A shallow, mostly greasy groove runs across the helices of the target, a sigma-70 family RNA polymerase factor of the ECF subfamily from Marinilabiliaceae. Sigma factors guide bacterial RNA polymerase to the promoters where transcription starts. Phenylalanines, a proline, a valine and a tryptophan line the groove, with acidic and basic side chains around its edges. The binder is a 66-residue minibinder of three helices. Structures and outcomes alike are computed here; nothing is measured at the bench.

Target sequence: MQQPPYPEKKLFAQIANGDEKAFEKLFRLFYPMLVNYAVKYLNDREIAENVVQEMFVSIWEKREALKVDNPRAYLMRAVTNRCFNELKSKKLFYDVDDFQIPEVDQDIPDESLIAEVQSVISMLPEQRQKIFRMSRFEGMKYKEIAERLGLSVKTVEAQMGKALQFLREQLPIKIKESGKGFSN

Starting binder sequence: DYKKHPLAHLLYGPPPDASPEEVEKSKRLMEENGVNYDDYIKYRQDLNGSFEKLKNRLKKKAGFKS

Here is the predicted structure of the unmutated complex.
Amino acid sequence: MQQPPYPEKKLFAQIANGDEKAFEKLFRLFYPMLVNYAVKYLNDREIAENVVQEMFVSIWEKREALKVDNPRAYLMRAVTNRCFNELKSKKLFYDVDDFQIPEVDQDIPDESLIAEVQSVISMLPEQRQKIFRMSRFEGMKYKEIAERLGLSVKTVEAQMGKALQFLREQLPIKIKESGKGFSN
Amino acid sequence: DYKKHPLAHLLYGPPPDASPEEVEKSKRLMEENGVNYDDYIKYRQDLNGSFEKLKNRLKKKAGFKS
């Protein structure tokens, strides 16, 4: 088998077995970039750091169930999803108490990426989309999803894996030398 | 070869032995993707503290000993 182009894929397999040094290595590889990426959405470094920290906690908690083919795409999508949940939570607070909630949410610099994520999620088959939204937007653990939907945990894992692969393929989370693709 | 991969420049910044041209390319790539280069370098230097914060969160939850 050829050497994979993403050597960090081995780290997820090691993390699944409880390898704490592999987990630290994954953190050191991605944390700075992921925080700077999250700042683009949240316009608040403290909140961005918290979001990324919670994502890494989730990775460790779910480590045995994670099957990650493209670690970078997975991490970028996980951070994007959590940023979206953070924006939604702020919007709910301000809708109740503050008429000017758009000023806080509208300061997020890359609304087109959020809209694109939602559009791509909408392309998923109905059951896969439901499972994905239950996991990423409602914060349900796979066992809870499986119980709620009458599915095995393995089925939920497989559906999430396919959803994440589709999102990785369809989302323009790409590094562009000019950077102009982000503004579109 | 990570030195030639655009993703490695965005994730890690320029390698320590990068030529001046590669450093400038990495800086431009980061800034064009909304990443302030100077803030990124400063943040990278604080990485040990950030991992200690993560370890503290994990000690309450899931069998993380380090």

In the starting pose, the binder's third helix does most of the work. Its Leu47, Phe51, Leu54 and Leu58 line up against target Phe23, Phe27, Pro32 and Val57. Each variant below is made from the best design so far, called the parent.

Problem: The first variant combines Y40F, on helix 3, with F64L, in the tail. Binder Tyr40 packs on target Pro32 and Asn36; binder Phe64 packs on target Glu20, Phe23 and Trp60. What happens when one loses a hydroxyl and the other its ring?

Solution: Predicted binding is about level, so the parent stays. The pose shifts: Phe40 keeps Pro32 but loses Asn36, and Leu64 holds nothing steadily. Binder Leu54 gains target Val57, which may offset part of the loss.

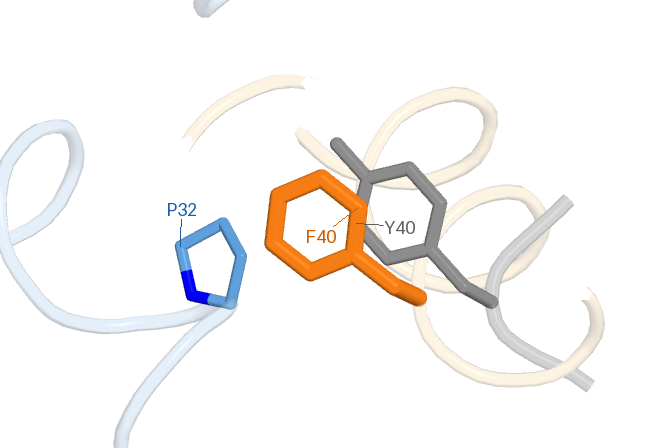
Binder substitution Y40F beside target Pro32, with the old side chain in gray, the new one in orange and the target's residues in blue. These views use one predicted model apiece and draw its polar contacts as dashes; only those that persist from model to model count as bonds in the text.

Problem: Four substitutions fall on helix 3: Y40F, N48S, S50E and E52K. Binder Tyr40 touches target Pro32 and Asn36, Asn48 hydrogen-bonds to target Arg28, and Ser50 packs on target Phe27 and Tyr31 while its backbone bonds to Gln53. Glu52 touches nothing steadily. Does the new set help?

Solution: The calculation neither favors nor disfavors it, and the parent is kept. Ser48 preserves the bond to Arg28. Glu50 gains a hydrogen bond to target Tyr31 but sits near target Glu49, and that like charge may cancel the gain.

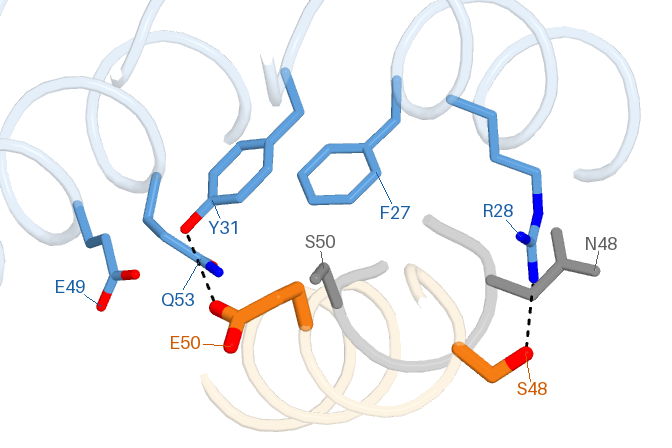
Binder substitutions S50E and N48S near target Phe27, Arg28, Tyr31, Glu49 and Gln53.

Problem: R57S and A62S come together near the end of helix 3 and just beyond it. Binder Arg57 hydrogen-bonds to target Asn50 and packs on Gln53 and Val57; the backbone of binder Ala62 bonds to target Trp60. How much does the design depend on the long arginine?

Solution: Very little, by this prediction: affinity is expected to stay about the same, and the parent remains. Ser57 only grazes Val57, and Ser62 holds nothing steadily. The contacts do not explain why these losses cost so little.

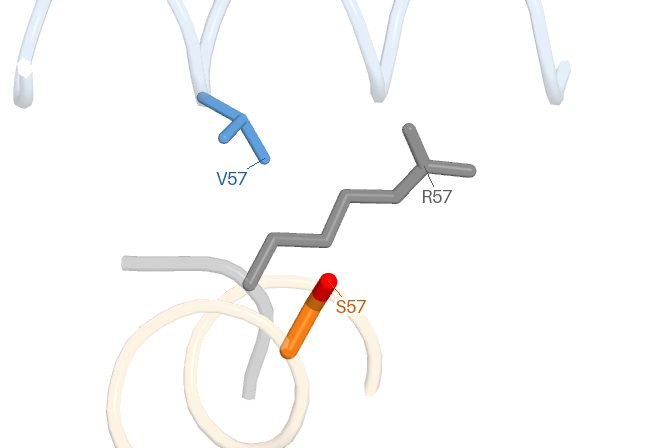
Binder substitution R57S near target Val57.

Problem: L47R is paired with S66H. Binder Leu47 sits mid-helix against target Phe27, Arg28, Tyr31 and Pro32, while Ser66, the last residue, hydrogen-bonds to target Glu20 through both backbone and side chain. Can these sites take a charge and a ring?

Solution: Predicted binding is weaker, and the parent stands. The model does not settle on a reliable placement, so no new contacts can be read. A likely contributor is the positive charge placed among greasy residues and close to target Arg28, though the two substitutions are not separated.

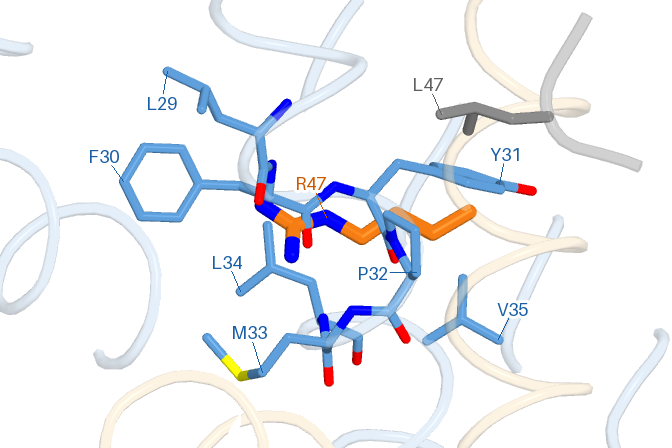
Binder substitution L47R by the target stretch from Leu29 to Val35, including Tyr31 and Pro32.

Problem: L29I swaps one greasy side chain for another of equal size on helix 2. Binder Leu29 has no steady target contact. Should the change matter?

Solution: It is expected neither to enhance nor to reduce affinity noticeably, so the parent is unchanged. The pose moves somewhat, yet Ile29 also touches nothing steadily, which fits a site with little say in binding.

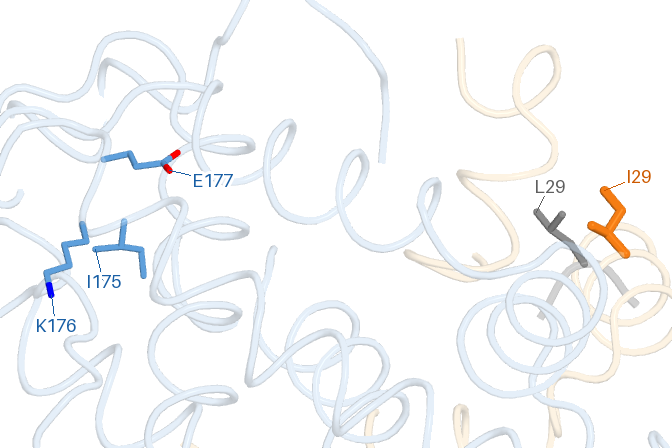
Binder substitution L29I near target Ile175, Lys176 and Glu177.

Problem: F51K and L54P strike the greasy face of helix 3. Binder Phe51 packs on target Glu24 and Phe27. Binder Leu54 packs on target Phe23, Phe27 and Phe56, and its backbone bonds to Gln53. What becomes of the helix and its grip?

Solution: This variant is disfavored by the calculation, and the parent is retained. No trustworthy pose emerges to show new contacts. Proline commonly disrupts a helix, which probably contributes, but the lysine arrives with it and may share the blame.

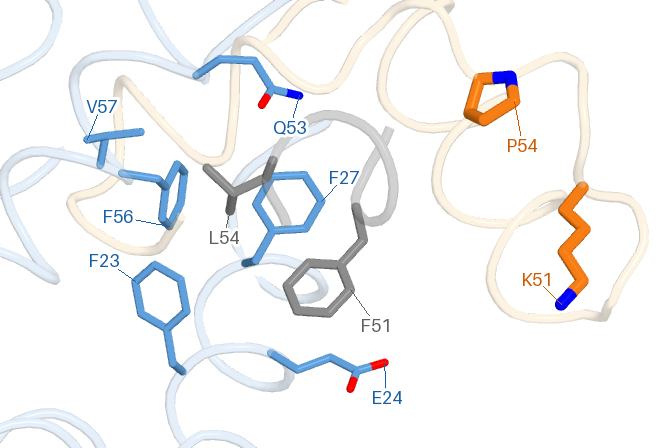
Binder substitutions L54P and F51K against target Phe23, Glu24, Phe27, Gln53, Phe56 and Val57.

Problem: G13A adds a single methyl group in the loop after helix 1. Binder Gly13 has no steady contact with the target. Can so small a substitution register?

Solution: Predicted binding is much stronger, and G13A is carried into the new parent. The pose shifts, and the backbone of Ala13 now bonds to target Arg136, as does that of binder His9. Binder Tyr2 reaches target Met33 and Leu10 reaches Phe132, while Tyr40 and Tyr43 give up some contacts. Alanine is less flexible than glycine, which may help hold the loop in this arrangement.

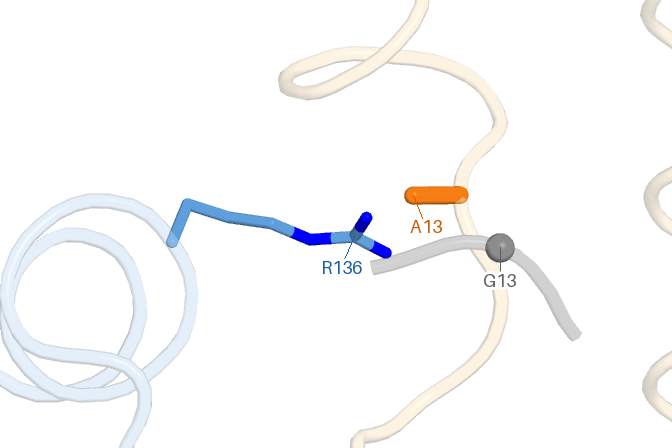
Binder substitution G13A near target Arg136.

Problem: L11K is combined with A13G, which restores the original glycine. In the new parent, binder Leu11 packs on target Leu167, Arg168 and Leu171, and its backbone bonds to Arg168; the backbone of Ala13 bonds to Arg136. Does helix 1 keep its hold?

Solution: The pair is expected to reduce affinity, so both are dropped. Lys11 merely brushes target Pro172 and Ile173, and the backbone bonds from residues 9 and 13 to Arg136 vanish. Swapping a greasy side chain for a charged one near Arg168 is a plausible cost, but the return to glycine may matter as much.

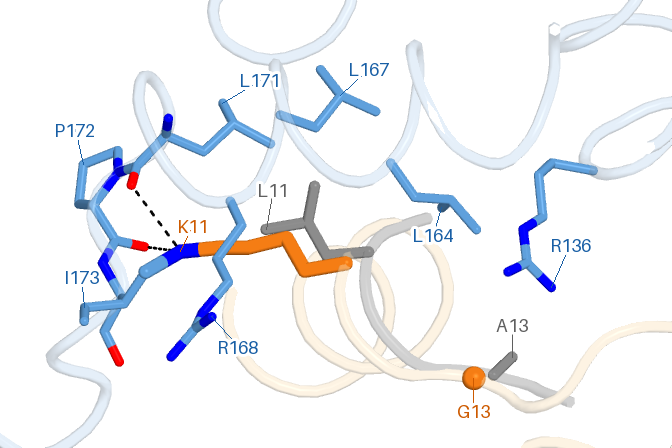
Binder substitutions L11K and A13G near target Arg136, Leu167, Arg168 and Leu171.

Problem: A62Y places a large aromatic ring just past helix 3, where binder Ala62 has no steady contact in this parent. Does filling the space pay?

Solution: There is no clear change in predicted binding, and the parent holds. Tyr62 does pack on target Trp60 and Glu61 and hydrogen-bonds to Glu61. Why these additions bring no benefit is not evident from the contacts.

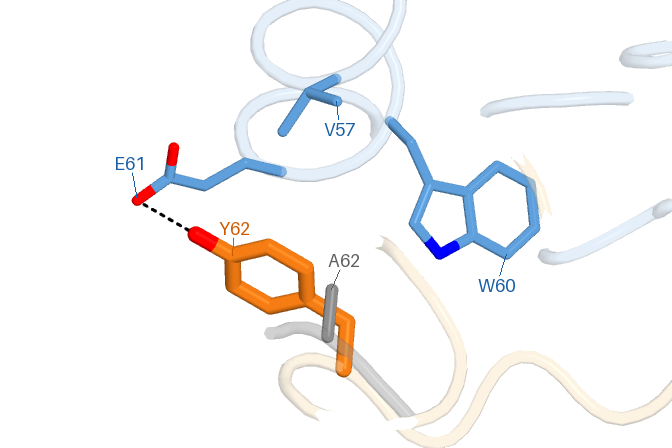
Binder substitution A62Y near target Val57, Trp60 and Glu61.

Problem: R44I, S50Y, R57F and A62E arrive together. Binder Arg44 lies near the like charge of target Arg28. Ser50 packs on target Phe27 and Tyr31, with a backbone bond to Gln53; Arg57 bonds to Asn50 and packs on Gln53 and Val57; Ala62 touches nothing steadily. Do bulkier side chains improve the fit?

Solution: Predicted binding is weaker, and none of the four is kept. Tyr50 gains packing and a hydrogen bond at target Glu49, and Glu62 packs on Trp60, but Phe57 keeps only Val57. Binder Leu54 also loses contact with target Phe56 and its backbone bond to Gln53. That disturbance of a greasy anchor may contribute, though no single substitution can be blamed.

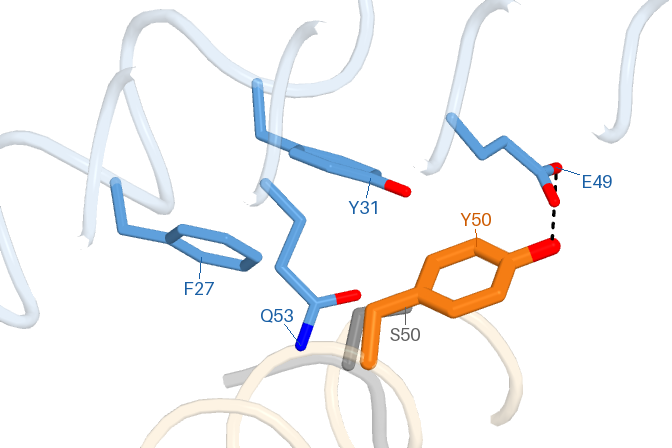
Binder substitution S50Y near target Phe27, Tyr31, Glu49 and Gln53.

Problem: L10F enlarges a greasy residue on helix 1. Binder Leu10 packs on target Phe132 and Phe137. Would a ring do better there?

Solution: The two are rated about equal, so leucine stays in the parent. Phe10 keeps both contacts and adds packing on target Arg136. Both side chains are greasy, which probably explains why either is accepted.

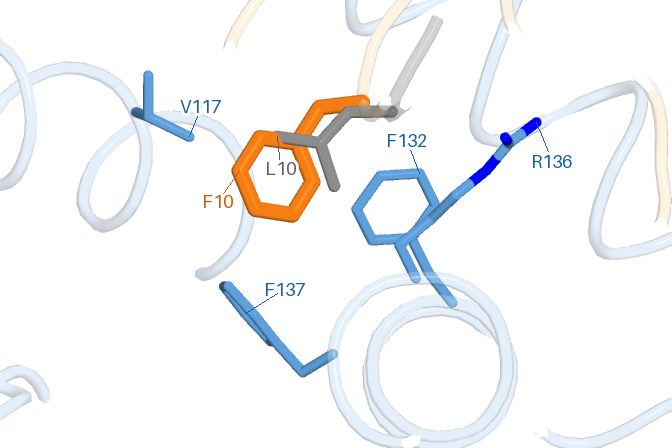
Binder substitution L10F near target Val117, Phe132, Arg136 and Phe137.

Problem: S66Y changes the final residue. Binder Ser66 packs on target Glu20 and hydrogen-bonds to it through backbone and side chain. Can a tyrosine reach further?

Solution: It can, but affinity is expected to be about the same, and the parent keeps serine. Tyr66 retains the backbone bond to Glu20, packs on target Glu20, Lys21 and Glu24, and hydrogen-bonds to Glu24. The side-chain bond to Glu20 is lost, perhaps offsetting the gain.

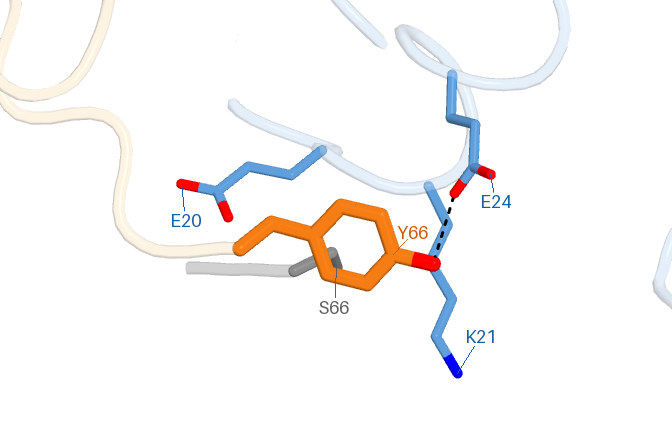
Binder substitution S66Y near target Glu20, Lys21 and Glu24.

Problem: L29K and L54I are made together. Binder Leu29 barely meets target Arg168. Binder Leu54 packs on target Phe23, Phe27, Gln53 and Phe56, and its backbone bonds to Gln53. What do a new charge and a reshaped greasy side chain do?

Solution: The pair is favored by the calculation, and both substitutions enter the new parent. Ile54 keeps all four packing partners and adds target Val57, while Lys29 sits near the like charge of Arg168. The extra greasy contact may help, but the pair is never split.

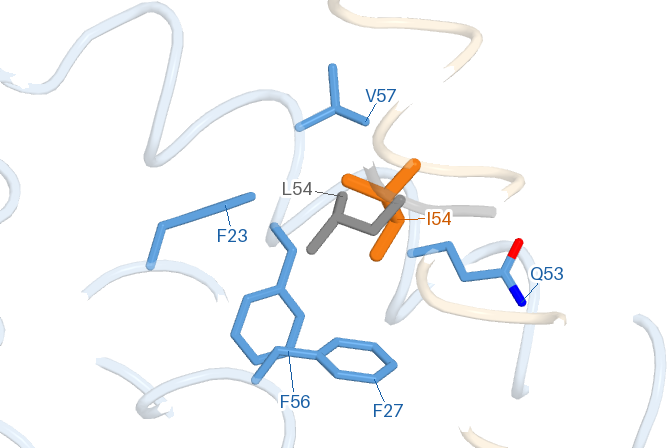
Binder substitution L54I near target Phe23, Phe27, Gln53, Phe56 and Val57.

Problem: Y2W trades one aromatic residue for a larger one at the start of helix 1. Binder Tyr2 packs on target Pro32, Met33, Asn36 and Asp110. Does more ring mean more grip?

Solution: Predicted binding is far weaker, so tyrosine stays. Trp2 leaves all four partners and lands on target Leu171 and Phe182, while binder Lys3 and Leu11 lose contacts too. Losing that set of contacts is the likeliest cost.

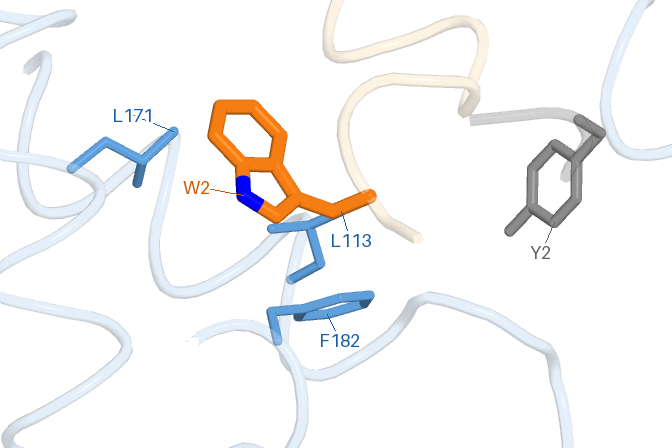
Binder substitution Y2W near target Leu113, Leu171 and Phe182.

Problem: Y2W returns, now with P6K, Y43F and N56K. Binder Tyr2 has the same four partners as before, Pro6 and Tyr43 each pack on target Pro32, and Asn56 touches nothing steadily. Does the company change the result?

Solution: This combination is expected to enhance affinity, and all four substitutions become part of the parent. Trp2 now keeps target Pro32, Met33, Asn36 and Asp110 and adds Leu113. Phe43 still packs on Pro32, Lys6 barely grazes Arg28 and Leu29, and Lys56 remains free. A large ring that stays in place may well help, but which partner substitution matters is unresolved.

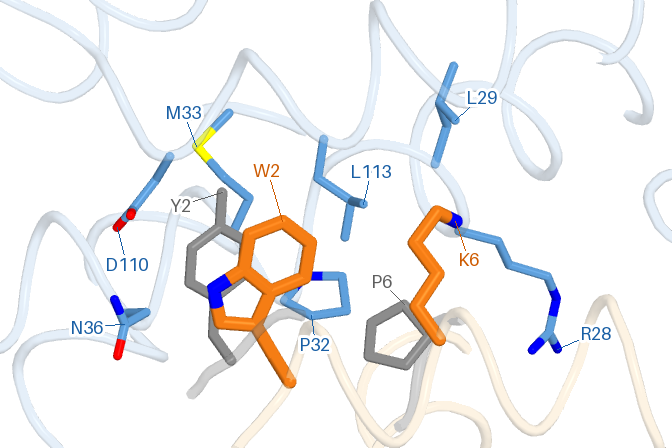
Binder substitutions Y2W and P6K near target Arg28, Pro32, Met33, Asn36, Asp110 and Leu113.

Problem: W2Y and F43Y reverse two of those changes, alongside R44Q and N48S. Binder Trp2 packs on its five partners and Phe43 on target Pro32; Arg44 lies near target Arg28, and Asn48 hydrogen-bonds to it. Is the design as good with tyrosines and a milder helix 3?

Solution: Predicted binding is weaker, and the parent is left intact. Tyr2 loses target Asp110 and Leu113, and binder Leu7 and Leu10 lose packing on Leu113 and Val117. Tyr43 still meets Pro32, Ser48 still bonds to Arg28, and Gln44 removes the like charge. The smaller ring at position 2 probably covers less surface, though four substitutions change at once.

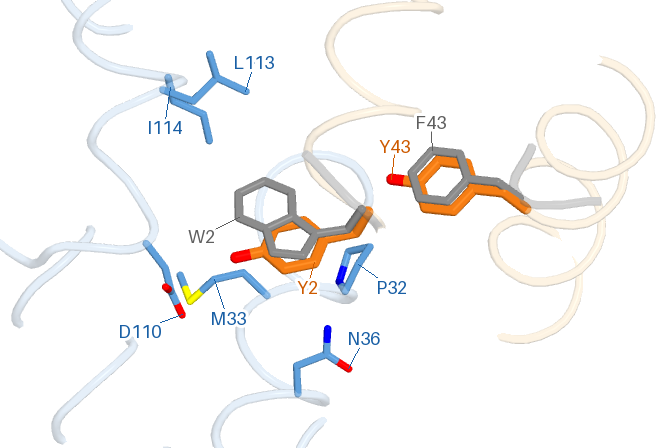
Binder substitutions W2Y and F43Y near target Pro32, Met33, Asn36, Asp110 and Leu113.

The best design is therefore the parent carrying G13A, L29K, L54I, Y2W, P6K, Y43F and N56K. Its predicted binding is far stronger than that of the starting design.

Final binder sequence: DWKKHKLAHLLYAPPPDASPEEVEKSKRKMEENGVNYDDYIKFRQDLNGSFEKIKKRLKKKAGFKS

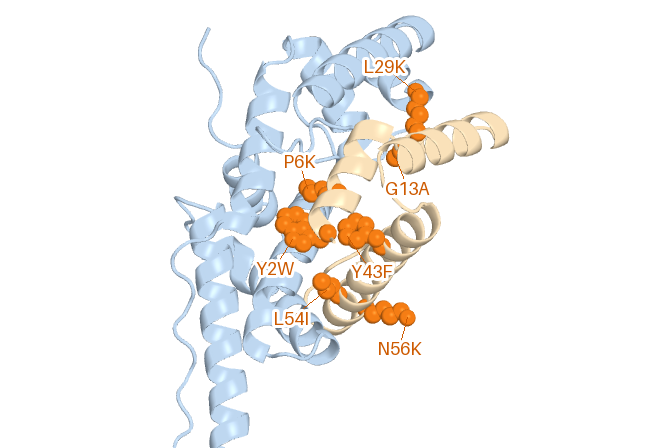
The whole final complex, with the target in pale blue, the binder in pale orange and the side chains that differ from the start as orange spheres.

The predictions favor a binder that grips this target with two helices. On helix 3, positions 47, 51, 54 and 58 carry greasy side chains against target Phe23, Phe27, Pro32 and Val57. Variants bringing charge to 47 or 51, or proline to 54, fare worse, though always alongside another substitution. On helix 1, positions 7, 10 and 11 suit greasy residues, and position 10 accepts leucine or phenylalanine. Position 2 wants an aromatic ring that stays by target Pro32 and Met33; tryptophan is favored only in the right company. Alanine at 13 has the clearest support, since it is tested alone. The tail can meet target Glu20 with serine or tyrosine at 66. Added contacts at the edges, as at 62, are no guarantee of stronger predicted binding, so the greasy core deserves protection first.